# A nanobody against a DUF4129 domain-containing protein

The target is a DUF4129 domain-containing protein from *Thermus tengchongensis*.

Target sequence: MPSPEAHRTRALRDAGLAEGLAREAPEWATVLLAHAAHHLLLGWTFARAGEDPFPESYEAAYRRMKQAGVPRRARKIHRELTRLAWKARYLCPSEEEAKALHQQAQALWEEPLGVLPPP

Starting nanobody, numbered sequentially along the chain: QVQLQESGGGLVQAGGSLRLSCAASGRTFSLFSFGWFRQAPGKEREFVATISAVGDRTYYTDSVKGRFTISRDNAKNTVYLQMNSLKPDDTAVYYCAALFGWTADPSKPTDWDYWGQGTQVTVSS

Predicted complex (target, then binder):
Amino acid sequence: MPSPEAHRTRALRDAGLAEGLAREAPEWATVLLAHAAHHLLLGWTFARAGEDPFPESYEAAYRRMKQAGVPRRARKIHRELTRLAWKARYLCPSEEEAKALHQQAQALWEEPLGVLPPP
Amino acid sequence: QVQLQESGGGLVQAGGSLRLSCAASGRTFSLFSFGWFRQAPGKEREFVATISAVGDRTYYTDSVKGRFTISRDNAKNTVYLQMNSLKPDDTAVYYCAALFGWTADPSKPTDWDYWGQGTQVTVSS
């Protein structure tokens, strides 16, 4: 099982990749931000509440995050980022639509990280 | 991806004051907590102060409480360490550090993701 720190480090890496892709592939930058938020919150969850059992779905992960005490705002943002990433991945957005999805994802991404307490 | 540049170090007499600055470039400044560490000759790097990403939480090592103040200016992407009532024991290389997201122990240097190159502070008697 990856450690809580491995998840945090992966979140940092995915956010960096998103920044690098933002101009040329904003739809994929959106997907990467959703992954970064997922790993950040999952790592926090595991640091606070233990690593087992590993959640087998995003829905199971949401439940574990809530049970561990991830703030409601952070959980809401994680859900919204996941929805934007689904649109980016599956709805074949135009270049203009992909840029708009990414702008929304970037704004959401920047807020919850500043309000997470120590686990 | 994040670059940190310290400035403001120098030579100062005991009892004096000095303000260190850490300019951050690259990634969004608001996603990081920032901290100051210091390393005296022959000693391990030690935690001095940290400020949360929001700026609402600060923590200090006991030896600097009441004398040092960490702050951040998000508009300028800059972190500051105001050092007052300086003592010769404060002589060290001061490092700025950035931490993404969260950590269980902000006092551990190995938990911090990015580091500046350091600025020398020398306090003479």

All structures and binding effects here are computed predictions, not measurements.

## CDR3 and the neighboring loops

The first design makes the swap Phe100Leu in CDR3. The binder's Phe100 packs against target Ala11, Leu12 and Trp109, and its backbone hydrogen-bonds to target Arg8. With leucine, the binder likely ranks far below the starting design. No reliable bound structure emerges, so the contacts cannot explain why a smaller hydrophobic residue fares poorly in this background. Phe100 stays.

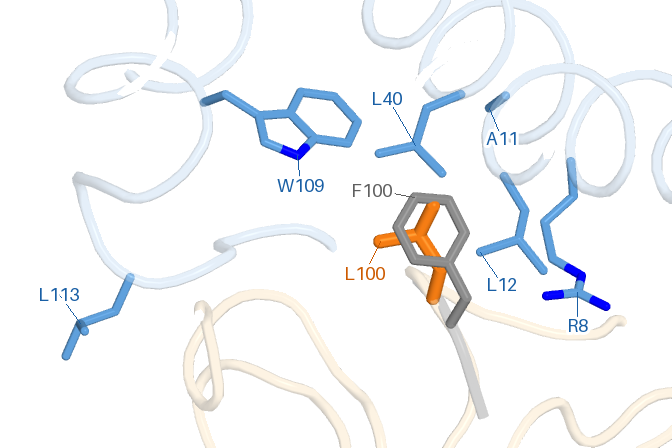
Phe100Leu near target Arg8, Leu12 and Trp109, with the old side chain gray, the new one orange and target residues blue. Here and below, any dashes link polar atoms that lie close in one sampled model; the description keeps to bonds found in a majority of the models.

The next design combines Leu31Ile, Val54Asn and Ala104Leu, one in each CDR. Leu31 rests on target Trp109 and Glu110, Val54 grazes target Gly114 and Val115, and Ala104 has no lasting contact. Predicted binding is better than that of the start, and all three swaps are kept. Ile31 retains Trp109, Asn54 packs against Val115, and Leu104 brushes target Ala47 and Pro119. A closer fit to the target's C-terminal loop may help, but no single swap can be credited.

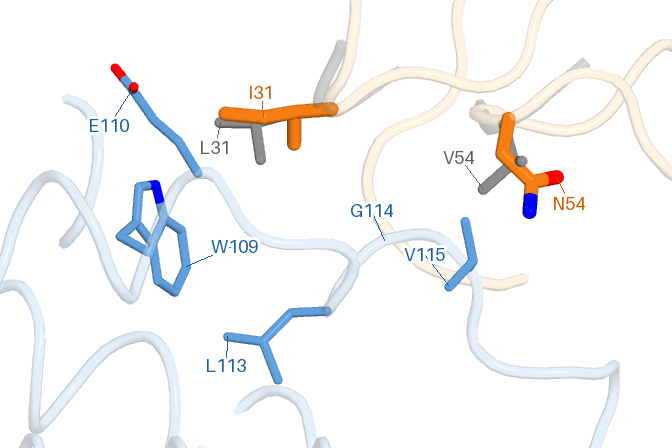
Leu31Ile and Val54Asn beside target Trp109, Glu110, Gly114 and Val115.

Ser30Gly removes a CDR1 side chain that only skims target Glu110. The modelled complex holds about as well as the best design so far, so serine stays. Gly30 makes no persistent contact, while the binder's Phe100 picks up target Ala15. The serine apparently contributes little.

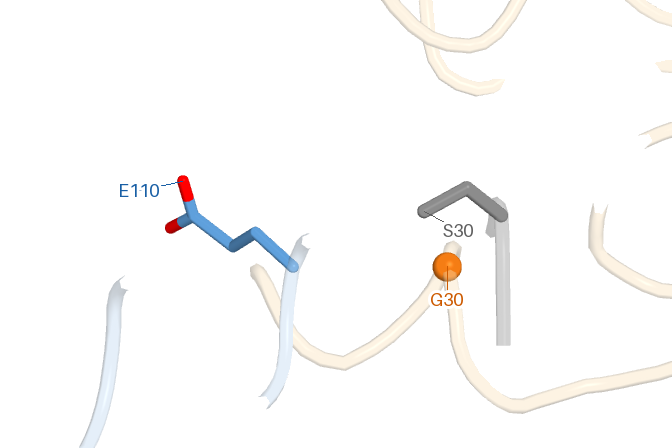
Ser30Gly next to target Glu110.

Ala53Leu, Phe100Leu and Gly101Lys come together. Ala53 lightly touches target Gly114 and Val115, and Gly101 target Leu40 and Gly114. Phe100 has its original partners plus Leu40. Against the best design so far, the predicted outcome is a large loss, and the swaps are dropped. No dependable pose is found. Enlarging two small residues near the target could cause crowding, and lysine adds a charge beside nonpolar surface, but the effects cannot be separated.

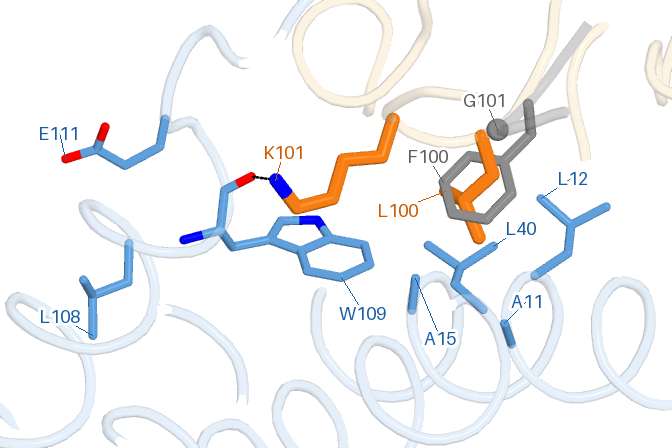
Phe100Leu and Gly101Lys among target Ala11, Leu12, Leu40 and Trp109.

## The flanks of CDR2 and CDR3

Ser52Ala removes a hydroxyl from a CDR2 residue with no regular target partner. With it, the binder likely ranks alongside the best design so far, which is unchanged. Ala52 also lacks a partner, although the binder's Phe100 again reaches target Ala15. The hydroxyl seems unnecessary.

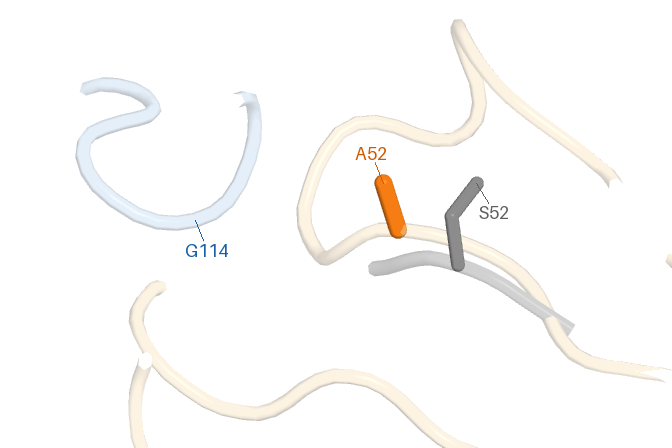
Ser52Ala near target Gly114.

Leu104Val shortens a CDR3 side chain in marginal contact with target Ala47 and Pro119. Predicted binding is on par with the best design so far, and leucine remains. Valine brushes the same residues, suggesting that side-chain length matters little at this edge.

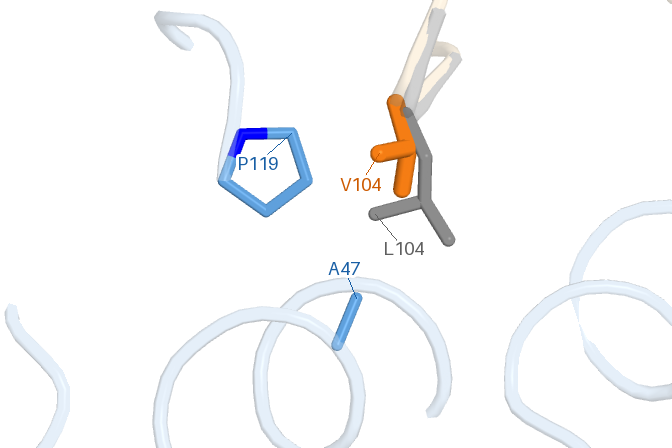
Leu104Val beside target Ala47 and Pro119.

The following design carries Arg57Ile, Phe100Met and Leu104Thr. Arg57 lies against target Pro117, Phe100 against the hydrophobic patch around target Leu12 and Trp109, and Leu104 at the edge. The complex is predicted to be about as stable as the best design so far, and the swaps are not kept.

Ile57 covers target Pro117 and Pro118, and Thr104 adds a faint touch on target Glu5. Met100 keeps phenylalanine's contacts except Leu40, so a flexible nonpolar chain can apparently stand in for the ring. Elsewhere, the binder's Asn54 and Asp111 gain backbone hydrogen bonds to target Gly114 and Arg8, respectively, and its Tyr114 meets target Leu12.

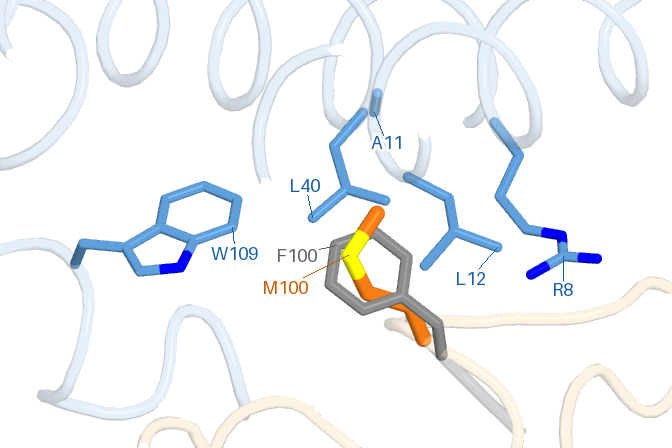
Phe100Met with target Arg8, Ala11, Leu12, Leu40 and Trp109.

## The surface around target Arg8

Phe100Met now accompanies Trp102Val and Asp113Tyr. Beside Phe100 and its patch, the binder's Trp102 packs against target Pro4, Arg8, Leu40, Gly43, Trp44, Ala47 and Pro119, and hydrogen-bonds to the Leu40 backbone. Its Asp113 forms a salt bridge with Arg8 and touches Leu12. The predicted result is a heavy loss relative to the best design so far, and the swaps are discarded.

No convincing pose remains. Since Met100 was tolerated in the previous design, suspicion falls on the other two swaps. Valine cannot fill the space of an indole ring, and tyrosine lacks the charge to pair with arginine.

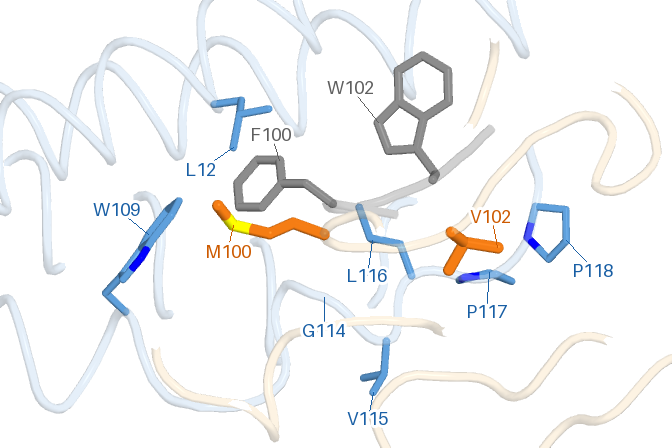
Trp102Val and Phe100Met laid onto the earlier design's pose, with target Leu12, Trp109 and Gly114 through Pro118.

Another design joins Thr28Ala, Ser52Ala and Phe100Leu. Thr28 grazes target Glu110, Ser52 has no stable contact, and Phe100 occupies its hydrophobic patch. The binder likely ranks above the best design so far, and all three swaps are carried forward.

Ala28 packs against Glu110, Ala52 remains free, and Leu100 preserves all of phenylalanine's contacts. The binder's Ala53 and Asn54 engage target Gly114, through packing and a backbone hydrogen bond respectively. Its Asp111 gains a backbone hydrogen bond to target Arg8, while Trp102 loses target Ala47. Leucine can therefore fit position 100, and its effect seems to depend on the surrounding sequence. Which swap drives the gain is unresolved.

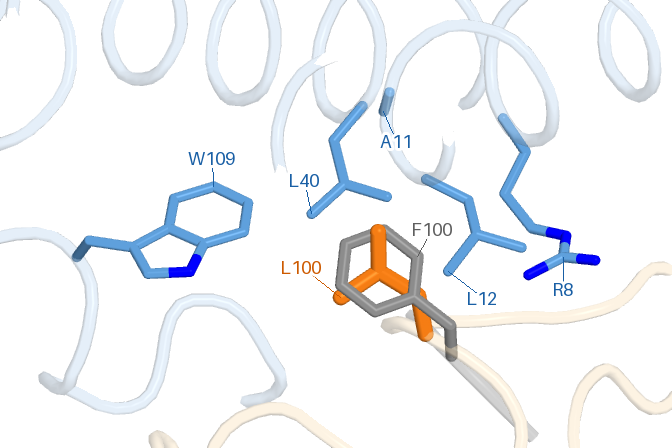
Phe100Leu with target Arg8, Ala11, Leu12, Leu40 and Trp109.

Asp111Ser alters the CDR3 residue whose backbone now bonds to target Arg8. Predicted binding is better than that of the best design so far, and serine is kept. The bond persists, as it does not require the carboxylate. The contacts leave the gain unexplained, though removing a negative charge near target Glu5 might ease repulsion.

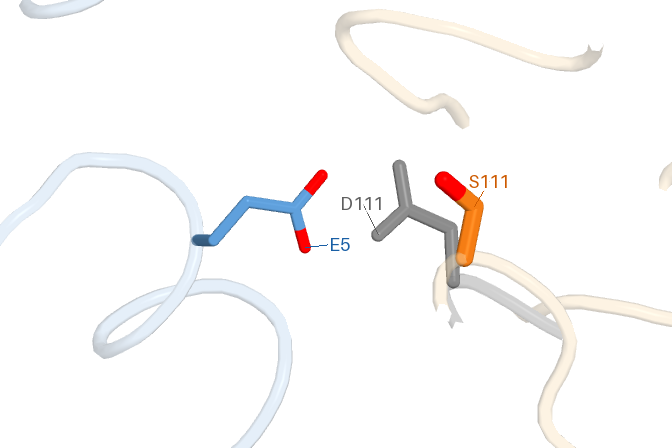
Asp111Ser near target Glu5.

Leu100Arg, Asp113Leu and Tyr114Trp change CDR3 together. Leu100 fills the hydrophobic patch, Asp113 pairs with target Arg8, and Tyr114 leans on target Leu12. The modelled complex weakens sharply compared with the best design so far, and none is kept. No credible pose is obtained. Placing a positive charge in a nonpolar site near Arg8 while removing its salt-bridge partner is a plausible cause, though no swap is isolated.

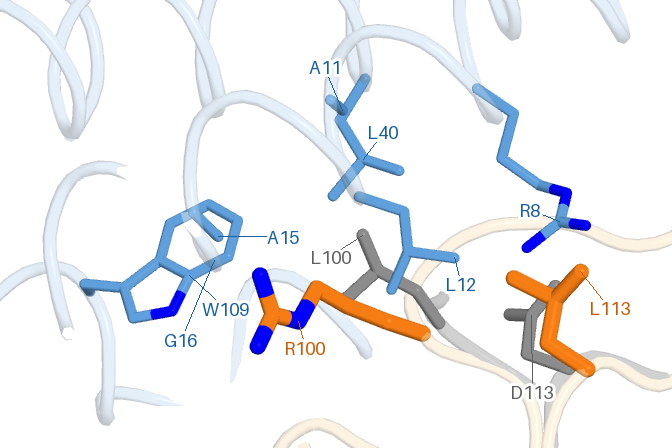
Leu100Arg and Asp113Leu laid onto the earlier design's pose, near target Arg8, Leu12, Leu40 and Trp109.

## Contacts with the two ends of the target

Arg57Ser trims a CDR2 residue that now rests on target Pro118. Relative to the best design so far, the predicted outcome is a gain, and serine is carried forward. Ser57 still packs against Pro118, so the contacts offer no clear reason. A long, charged side chain may be an unnecessary burden beside prolines, which offer it no opposite charge.

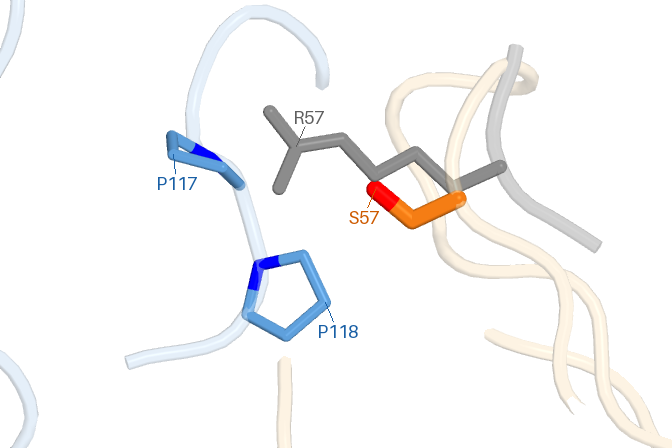
Arg57Ser beside target Pro117 and Pro118.

Thr103Ala changes a CDR3 residue that hydrogen-bonds to target Glu5. The binder likely ranks level with the best design so far, so threonine stays. Ala103 loses the bond and just reaches target Pro119. Such a bond may add little because water can satisfy both partners.

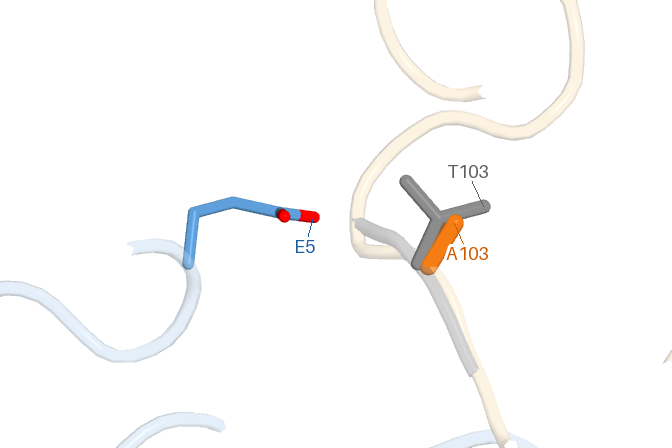
Thr103Ala next to target Glu5.

Ser30Gly and Thr103Ala are then combined with Lys108Arg. Ser30 now hydrogen-bonds to the backbone of target Glu110 and packs against target Pro112. Thr103 bonds to Glu5, and Lys108 has no consistent partner. Predicted binding matches that of the best design so far, which stands.

Gly30 only skims target Glu110 and Gly114, Ala103 grazes Glu5, and Arg108 stays free. The binder's Ser111 also loses its bond to target Arg8. These polar contacts appear dispensable.

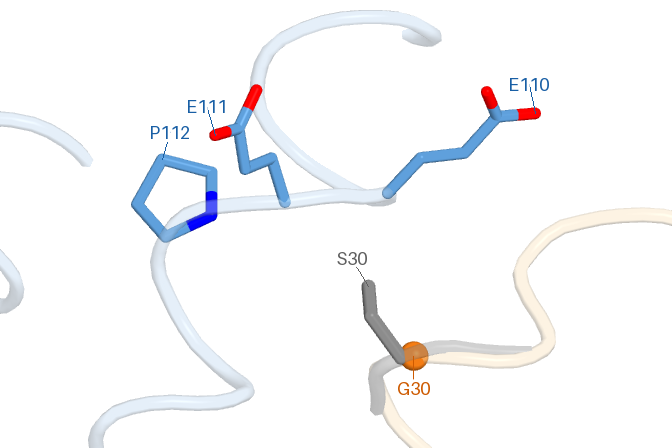
Ser30Gly beside target Glu110, Glu111 and Pro112.

Ile31Lys comes with Leu99Val and Leu104Val. Ile31 packs against target Trp109 and Leu113, and Leu99 brushes target Arg8. Leu104 now rests on target Glu5 and bonds to it through its backbone. The complex is predicted to weaken greatly compared with the best design so far, and the swaps are dropped.

Lys31 keeps the packing and adds hydrogen bonds to the backbones of target Trp109 and Glu111, while Val99 packs against Arg8. Val104 only grazes target Glu5 and Ala47, and the binder's Ser111 loses its bond to Arg8. Since Val104 was tolerated earlier, the cost of partly burying lysine's charge is a likelier cause, although position 99 may contribute.

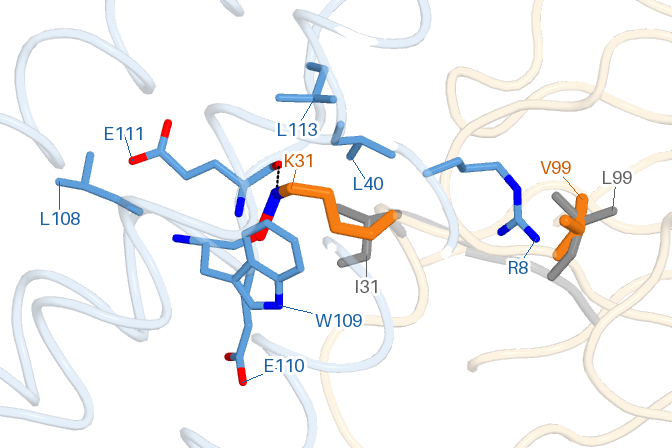
Ile31Lys and Leu99Val with target Arg8, Leu40, Trp109 and Leu113.

## What the target wants from a binder

The best design carries Thr28Ala, Leu31Ile, Ser52Ala, Val54Asn, Arg57Ser, Phe100Leu, Ala104Leu and Asp111Ser. It is predicted to bind far better than the start, with a confidently modelled interface.

Final sequence: QVQLQESGGGLVQAGGSLRLSCAASGRAFSIFSFGWFRQAPGKEREFVATIAANGDSTYYTDSVKGRFTISRDNAKNTVYLQMNSLKPDDTAVYYCAALLGWTLDPSKPTSWDYWGQGTQVTVSS

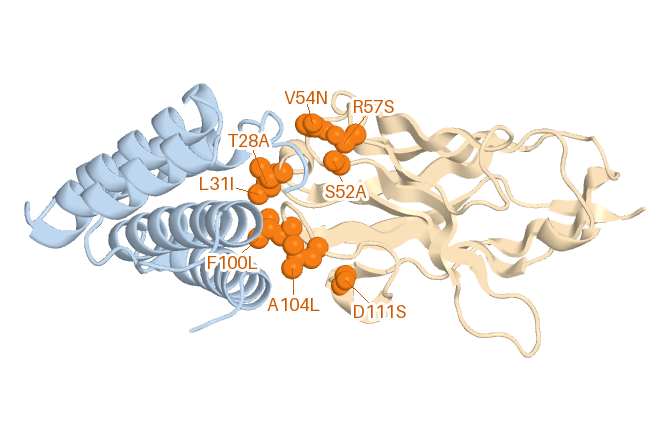
The final complex, with the target pale blue, the binder pale orange and side chains that differ from the start as orange spheres.

The predictions favor an interface centered on CDR3. Binder Trp102 supplies a broad ring against target Pro4, Arg8, Leu40, Gly43, Trp44 and Pro119, and binder Asp113 supplies a negative charge for Arg8. Both look worth preserving, though neither was changed alone. Position 100 suits a hydrophobic side chain against target Ala11, Leu12, Leu40 and Trp109. Phenylalanine, methionine and leucine each fit in some background.

Around this core, the models favor nonpolar isoleucine at binder position 31 against target Trp109 and Leu113. Along the target's C-terminal loop, binder Asn54 makes a backbone bond to Gly114, and small residues at 52 and 57 meet Pro118. Serine is preferred to arginine at 57 and to aspartate at 111, while positions 30, 103 and 104 appear more tolerant.

The predictions argue against positive charges at binder positions 31, 100 and 101, added bulk at 53, shrinking Trp102 and removing the charge of Asp113. Each of these warnings comes from combined swaps and remains an inference.